User: I want to learn what makes a small binder better against one target, the glycine cleavage system H protein from an unclassified Candidatus Hydrogenedentes bacterium.
The target sequence is: MNPDTLKYTEDHEWIVEQRGLYVVGITEYAVDELGEITFVELPEVGRRLERGEDAAVLESVKAASDVLCPVTGVVAEVNDILEMEPDLINRDTYGKGWILKLKDVNVEEYEELMDSRSYRGYLKTVE
The starting binder, a 65-residue minibinder, is: SELDRLKREFRERFRAGEDIEDIFRELNAYVKKRFWATGSKEGKERYRHQMIELLKLYQRLKALQ

Here is the predicted structure of the unmutated complex.
Amino acid sequence: MNPDTLKYTEDHEWIVEQRGLYVVGITEYAVDELGEITFVELPEVGRRLERGEDAAVLESVKAASDVLCPVTGVVAEVNDILEMEPDLINRDTYGKGWILKLKDVNVEEYEELMDSRSYRGYLKTVE
Amino acid sequence: SELDRLKREFRERFRAGEDIEDIFRELNAYVKKRFWATGSKEGKERYRHQMIELLKLYQRLKALQ
């Protein structure tokens, strides 16, 4: 996916709508901070998540980090490949490294999120 | 231990010629179901450890192919 078309959170998650589902992952900035991802704890499909709730846990050689749910919604899909290839998040961060997909999303929360330009500006304040 | 039993089953099925991804998915799904069902922090940590160890075994066996 093209990073210029995604929406972003201050917690370094990205999200984009595709065919009625909202695809979620973490940004290259977050990946660089974590290092090589060695394990991914995925949520159960069908679980309802609130905005800001822990959606997944990533473990790396350096640290563990929560993936926070960017918007309120229901888990429609998870990327099961990450159970066997967790470092796909490192190798294809904005593509095959997606983590989960949401349905029944709060669209107002999605529309409030940062676009790519705003996120790049935000990164300058935290680096 | 239950983890030792799971690892033994994994290796036995691998040696019997089963598809390694199929073995991993089945065993991991079994542990994941227990992970979600447990209400205790200790139980969740135990099952997360089991999933991590199964992934390590999968990776080692995959490297032998």
Where do they meet?

Model: Two binder helices do the work, helix 2 and helix 3. On the target they face a short helix (Asp80, Ile81, Leu82, Glu83, Met84, with Pro86 just beyond), strand residues Thr38, Phe39, Glu41 and Glu59, and loop residues Leu42, Pro43, Glu44 and Glu85. So the site is a few greasy patches, chiefly Met84, Phe39 and the prolines, ringed by acids. Nothing here was measured in a laboratory: the structures and the binding outcomes are all computational predictions.

User: Take the start as the template, then. On the binder, Phe24 in helix 2 packs against target Glu83 and Met84, and Leu55 in helix 3 against Met84 and Pro86. I'd welcome your opinion on whether changing Phe24 to Met and Leu55 to Arg pushes the predicted affinity up or down.

Model: Down, by the prediction, so the template stays. The model can't place this variant with confidence, so there are no new contacts to read. Probably the greasy surface around Met84 is less well covered once an aromatic ring goes and a charge arrives, but the two changes can't be separated.

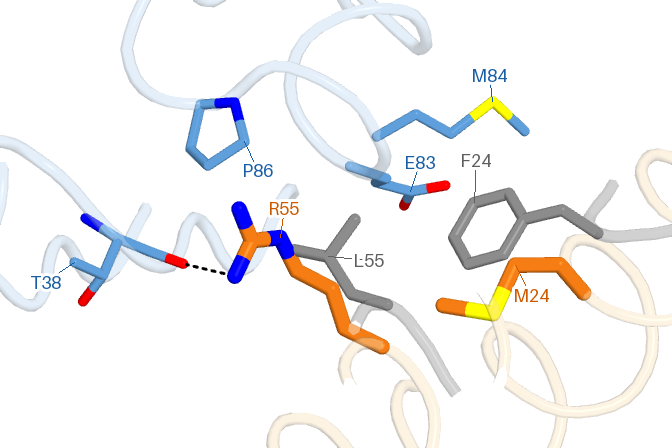
Phe24 to Met and Leu55 to Arg near target Thr38, Glu83, Met84 and Pro86, with the old side chains gray, the new ones orange and the target's residues blue. Here and below, any dashes link polar atoms that lie close in one sampled model; the text follows the consensus of the predictions, so the two can differ.

User: Weaker or stronger: the binder with Glu21 to Asp and Phe24 to Tyr? In the template, Glu21 lies against target Met84, and Phe24 covers Glu83 and Met84.

Model: Weaker, as modelled, and the template is kept. Again the pose is too uncertain to show what Asp21 or Tyr24 would touch. Asp keeps the charge of Glu on a shorter side chain, while Tyr adds a polar hydroxyl to a ring that sits on Met84. Either could cost something, and this pair doesn't say which does.

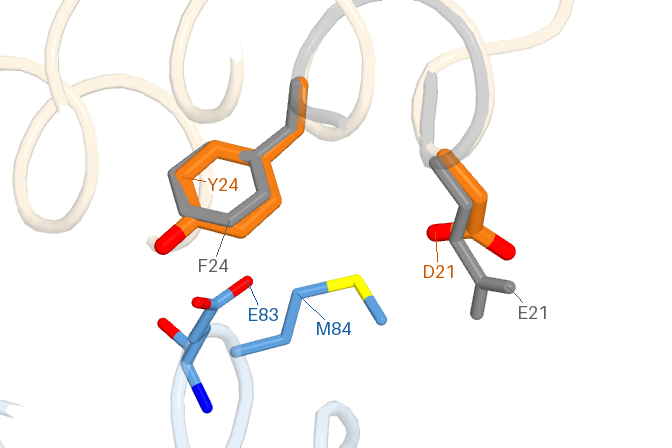
Glu21 to Asp and Phe24 to Tyr beside target Glu83 and Met84, with the variant laid onto the earlier design's pose.

User: Now helix 3, where Met51 rests on target Phe39. What does Met51 to Lys, by itself, do to the predicted strength of the complex?

Model: It weakens it, according to the prediction, and the template doesn't move. No trustworthy pose comes out for Lys51. A likely reason is that a greasy partner for Phe39 has been traded for a charged one, with too little in return in this template.

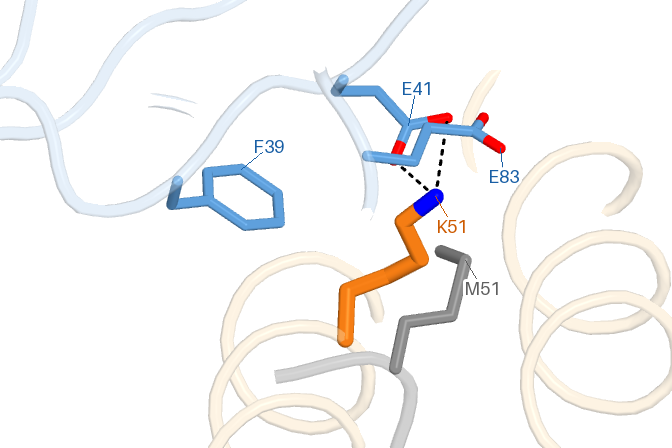
Met51 to Lys, with target Phe39, Glu41 and Glu83.

User: Assess whether the variant with Glu21 to Val and Phe24 to Asp is likely to gain or lose affinity. The old contacts are Glu21 on Met84, and Phe24 on Glu83 and Met84.

Model: Likely to lose affinity, in the model's view; the template carries on unchanged. The new contacts can't be read with confidence. Asp24 would put a negative charge where a ring had covered Met84, and close to the acid Glu83, which is a plausible cause. What Val21 contributes stays unknown.

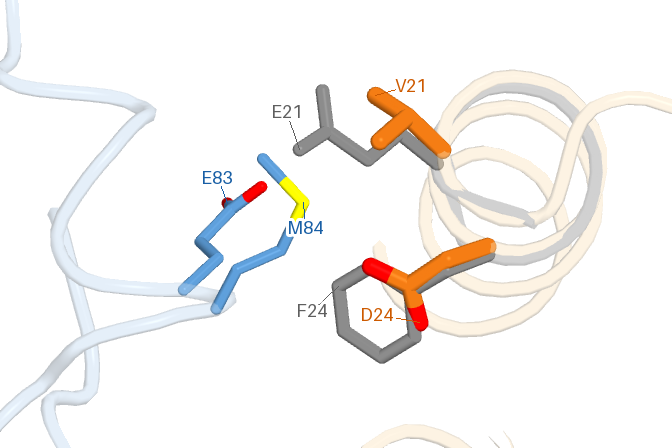
Glu21 to Val and Phe24 to Asp beside target Glu83 and Met84, with the variant laid onto the earlier design's pose.

User: Next, Arg25 to Pro with Arg48 to Gln. Arg25 packs on target Met84; Arg48 lies on Phe39 and forms a salt bridge with Glu41. Is this predicted to be a worse binder than the template?

Model: Yes, it is predicted to bind worse, and the template remains. The interface isn't confidently modelled. Pro tends to disrupt a helix, and Gln has no charge to pair with Glu41, so both changes are suspects.

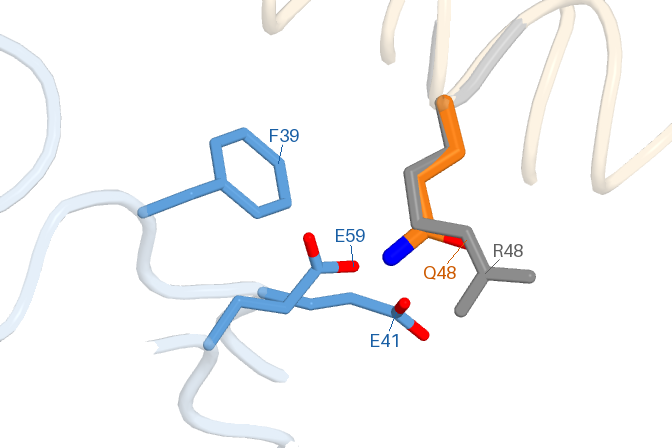
Arg48 to Gln near target Phe39, Glu41 and Glu59, with the variant laid onto the earlier design's pose.

User: I'd like your opinion on Arg25 to Lys plus Lys32 to Glu. Arg25 touches Met84, and Lys32 makes a salt bridge with target Glu83. Does predicted affinity go up or down?

Model: Down, the model suggests, so this variant is dropped. Its contacts can't be assigned reliably. The change at 32 is the easier one to suspect: Glu facing Glu83 swaps attraction for repulsion. Lys25 keeps its positive charge, and its own effect isn't isolated.

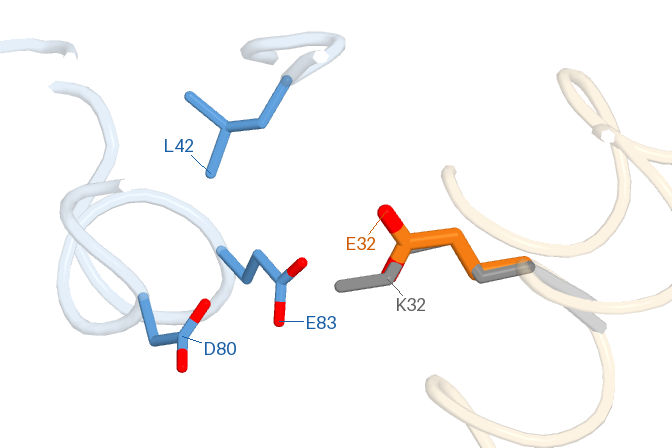
Lys32 to Glu near target Leu42, Asp80 and Glu83, with the variant laid onto the earlier design's pose.

User: Gln59 in helix 3 makes only slight contact with target Met84 and Pro86. Weaker or stronger: the binder with Gln59 to Phe?

Model: Weaker, the prediction says, and the template holds. One might expect a big ring to suit Met84 and Pro86, yet the model finds no dependable pose. Perhaps Phe is too bulky or too greasy for this edge of the site, but the contacts don't settle it.

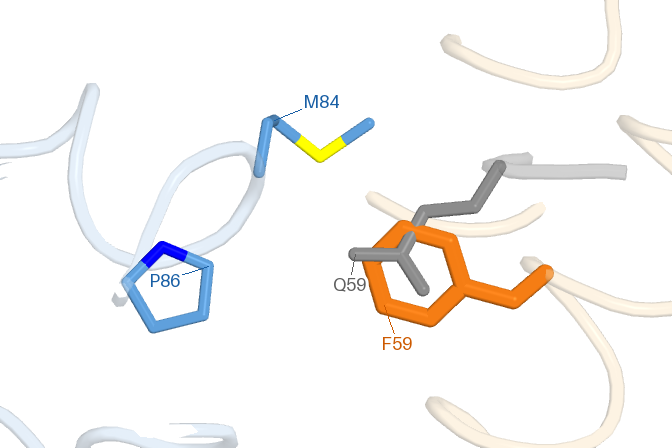
Gln59 to Phe near target Met84 and Pro86.

User: Back to Arg48, which packs on Phe39 and pairs with Glu41. What does Arg48 to Met alone do to the predicted strength?

Model: It reduces it, by the prediction, and the template survives. The variant's pose is not one to trust. Met could still offer a greasy surface to Phe39 but can't pair with Glu41, so the lost charge is the likely cost. The earlier variant with Gln at 48 fits that reading, though it carried a second change.

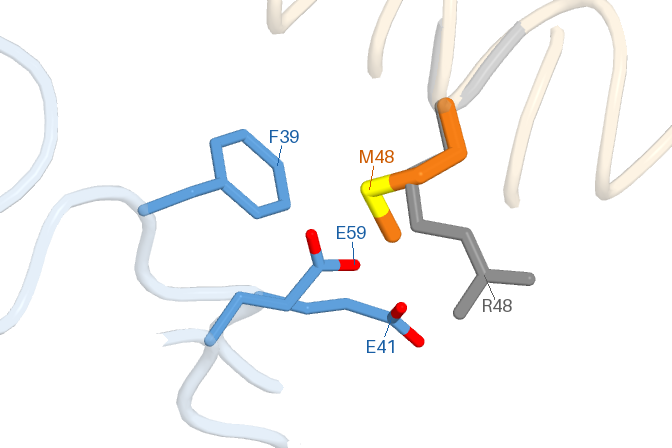
Arg48 to Met near target Phe39, Glu41 and Glu59, with the variant laid onto the earlier design's pose.

User: Assess Lys32 to Asn together with Tyr58 to Met. Lys32 has its salt bridge with Glu83, and Tyr58 sits against Met84. Likely to gain or lose affinity?

Model: Likely to lose it, as computed; we keep the template. There is no reliable view of the new contacts. Asn is neutral, so the pairing with Glu83 would go, and Met58 gives up an aromatic ring. The two effects can't be told apart here.

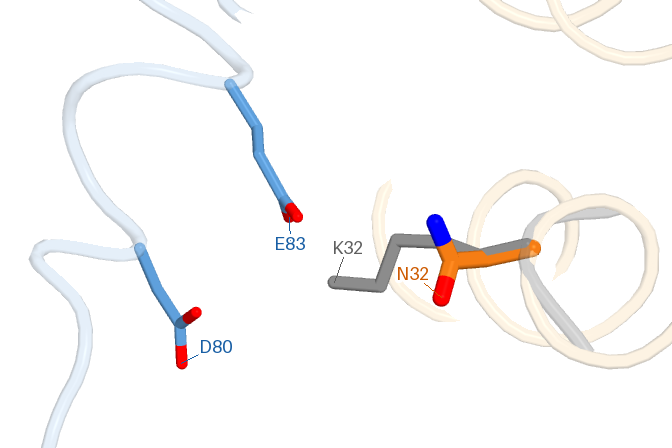
Lys32 to Asn near target Asp80 and Glu83, with the variant laid onto the earlier design's pose.

User: Asn28 hydrogen-bonds to target Glu83. With Asn28 to Arg, is the variant a worse binder than the template, as predicted?

Model: Yes, the model expects it to bind worse, and the template stands. The result is instructive, because a positive charge near Glu83 and Asp80 sounds attractive. With no confident pose to consult, the best guess is that the much larger Arg doesn't fit where the compact Asn made its hydrogen bond.

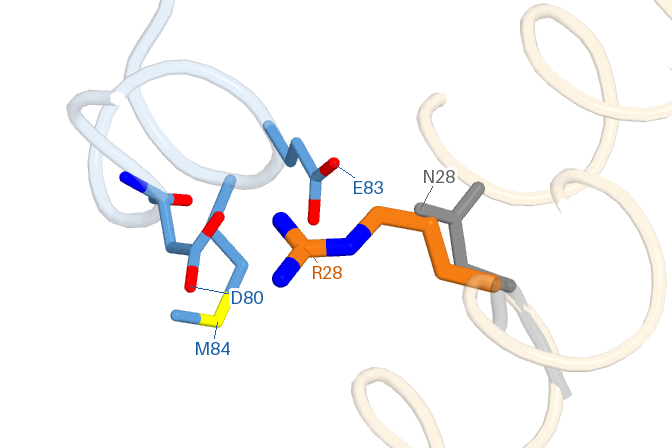
Asn28 to Arg near target Asp80, Glu83 and Met84, with the variant laid onto the earlier design's pose.

User: Phe24 to Tyr appeared earlier alongside another change. Made alone, where Phe24 covers Glu83 and Met84, does it push predicted affinity up or down?

Model: Down, on the model's evidence, with the template unchanged. The new contacts remain unclear, but this time the change stands alone: one added hydroxyl is enough for a worse prediction. That suggests this spot wants a purely greasy ring.

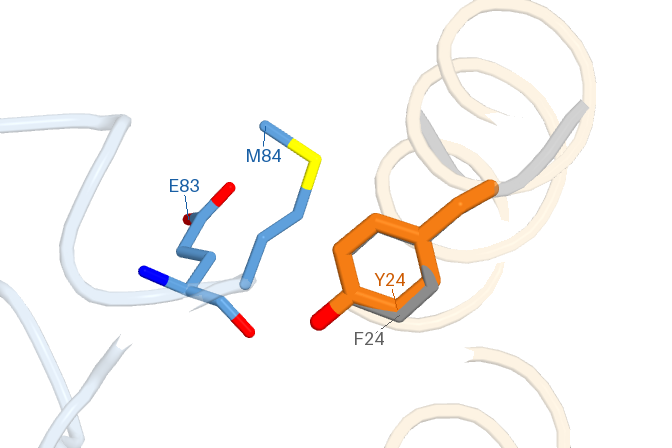
Phe24 to Tyr beside target Glu83 and Met84, with the variant laid onto the earlier design's pose.

User: Weaker or stronger: the binder with Lys32 to Pro, given that Lys32 pairs with Glu83?

Model: Weaker, in the prediction, so the template is retained. The model isn't sure how this variant would sit. Pro removes the positive charge and is also a poor fit within a helix; either could explain the loss.

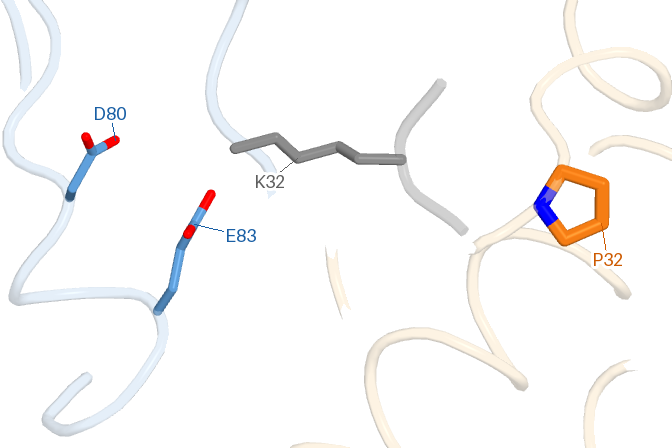
Lys32 to Pro near target Asp80 and Glu83, with the variant laid onto the earlier design's pose.

User: Consider Ile52 to Lys with Arg60 to Lys. Ile52 packs on target Phe39, while Arg60 has no steady contact. What do they do to the predicted strength?

Model: They strengthen it, by the prediction, and this variant becomes the template. Lys52 still packs on Phe39 and adds a salt bridge with target Glu59. That new charge pairing is the likely reason. Lys60, like Arg60, touches nothing steadily, though its share can't be excluded.

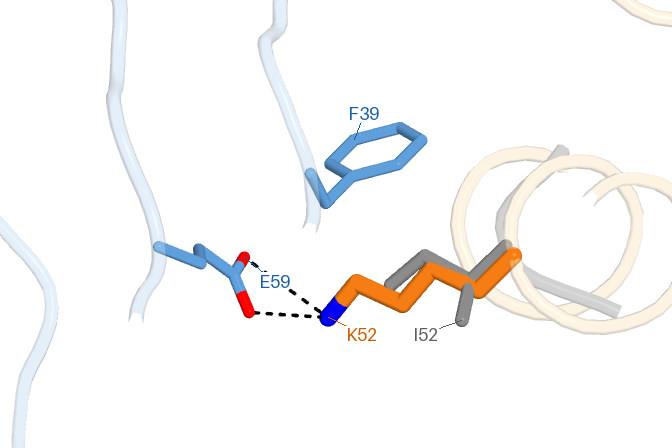
Ile52 to Lys near target Phe39 and Glu59.

User: On that new template, assess Trp36 to Tyr with Met51 to Lys. Trp36 packs on target Pro43 and Glu44, and Met51 on Phe39. Is affinity likely to be gained or lost?

Model: Likely gained, as modelled, and the template moves forward again. Tyr36 keeps the packing on Pro43 and Glu44 and adds hydrogen bonds to the backbone of Leu42 and Pro43. Lys51 still packs on Phe39. Elsewhere, binder Lys32 gains a salt bridge with Asp80 and packs on Glu83. The polar contacts of Tyr36 may explain the gain. Lys51 did poorly by itself in the starting design, so its effect may depend on its surroundings.

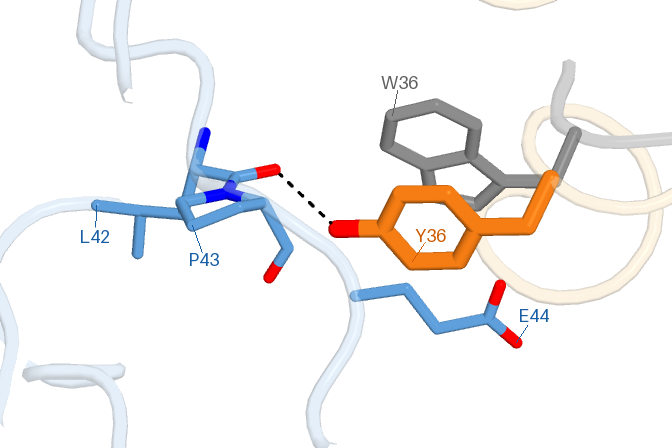
Trp36 to Tyr near target Leu42, Pro43 and Glu44.

User: Leu55 still packs on Met84 and Pro86. With Leu55 to Gln, is this predicted to be a worse binder than the current template?

Model: No, it is predicted to bind better, and it takes over as the template. Gln55 keeps only the contact with Pro86. Around it, Arg25 gains a salt bridge with Asp80 and Gln59 a hydrogen bond to the backbone of Met84, while Lys32 loses its salt bridge with Asp80. The gain probably comes from this wider rearrangement toward polar contacts, more than from the packing of residue 55.

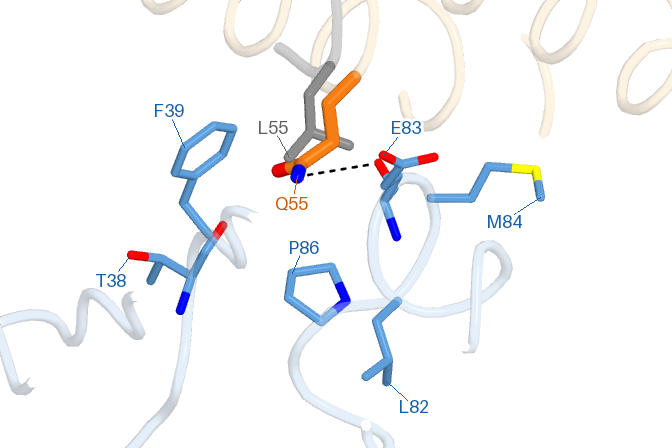
Leu55 to Gln near target Thr38, Phe39, Leu82, Glu83, Met84 and Pro86.

User: Arg15, in helix 1, has no steady contact with the target. Would Arg15 to Glu push predicted affinity up or down?

Model: Up, says the prediction, and the variant becomes the template. Yet Glu15 has no steady contact with the target either, so the contacts don't explain the gain.

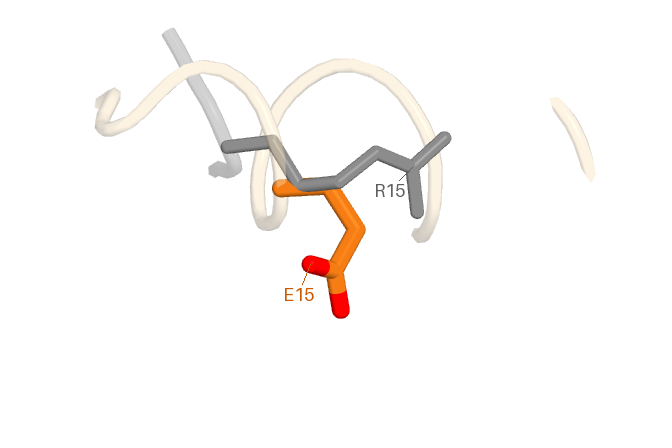
Arg15 to Glu in helix 1, where no target residue is close enough to be drawn.

User: So which design ends up best?

Model: The one that carries Arg15 to Glu, Trp36 to Tyr, Met51 to Lys, Ile52 to Lys, Leu55 to Gln and Arg60 to Lys. It is predicted to be far better than the start, with a confidently modelled interface, though whether it really binds is unknown.
The final sequence is: SELDRLKREFRERFEAGEDIEDIFRELNAYVKKRFYATGSKEGKERYRHQKKELQKLYQKLKALQ

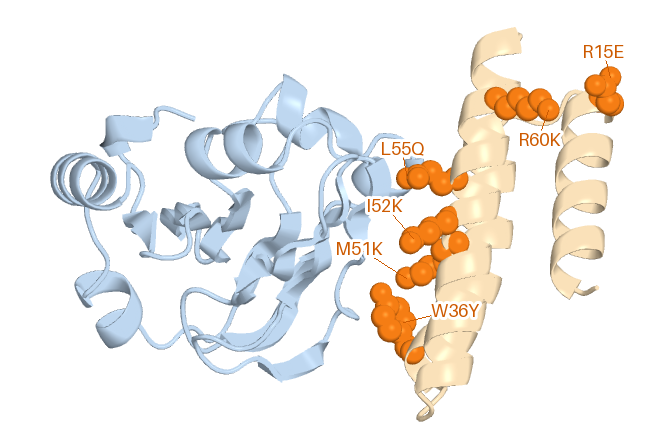
The whole final complex, with the target pale blue, the binder pale orange and the side chains that differ from the start shown as orange spheres.

User: What does this target want from a binder?

Model: The predictions favor a greasy core with charged and polar contacts around it. At 24, keep Phe on Met84: Tyr alone fares worse, and Met and Asp fail in company. Tyr58 also covers Met84, though its only replacement was tested in a pair.

Around that core, match the target's acids with positive charge. Arg48 serves Phe39 and Glu41 together, and losing its charge is disfavored. Lys32 faces Glu83, where Glu, Asn and Pro all do worse, two of them in pairs. Lys52 reaches Glu59 while resting on Phe39. Lys51 pairs with Glu41 in the final model, but it is disfavored alone in the start, so treat it as dependent on context. Lys62 pairs with Glu85, untested by any change.

Polar side chains of the right size suit other spots: Asn28 for Glu83, Tyr36 for the loop backbone at Leu42, Gln55 for the backbone of Thr38, and Gln59 for that of Met84. What to avoid is negative charge facing Glu83, Pro within the helices, a bulky Arg at 28 or Phe at 59, and the assumption that more grease or more charge always helps.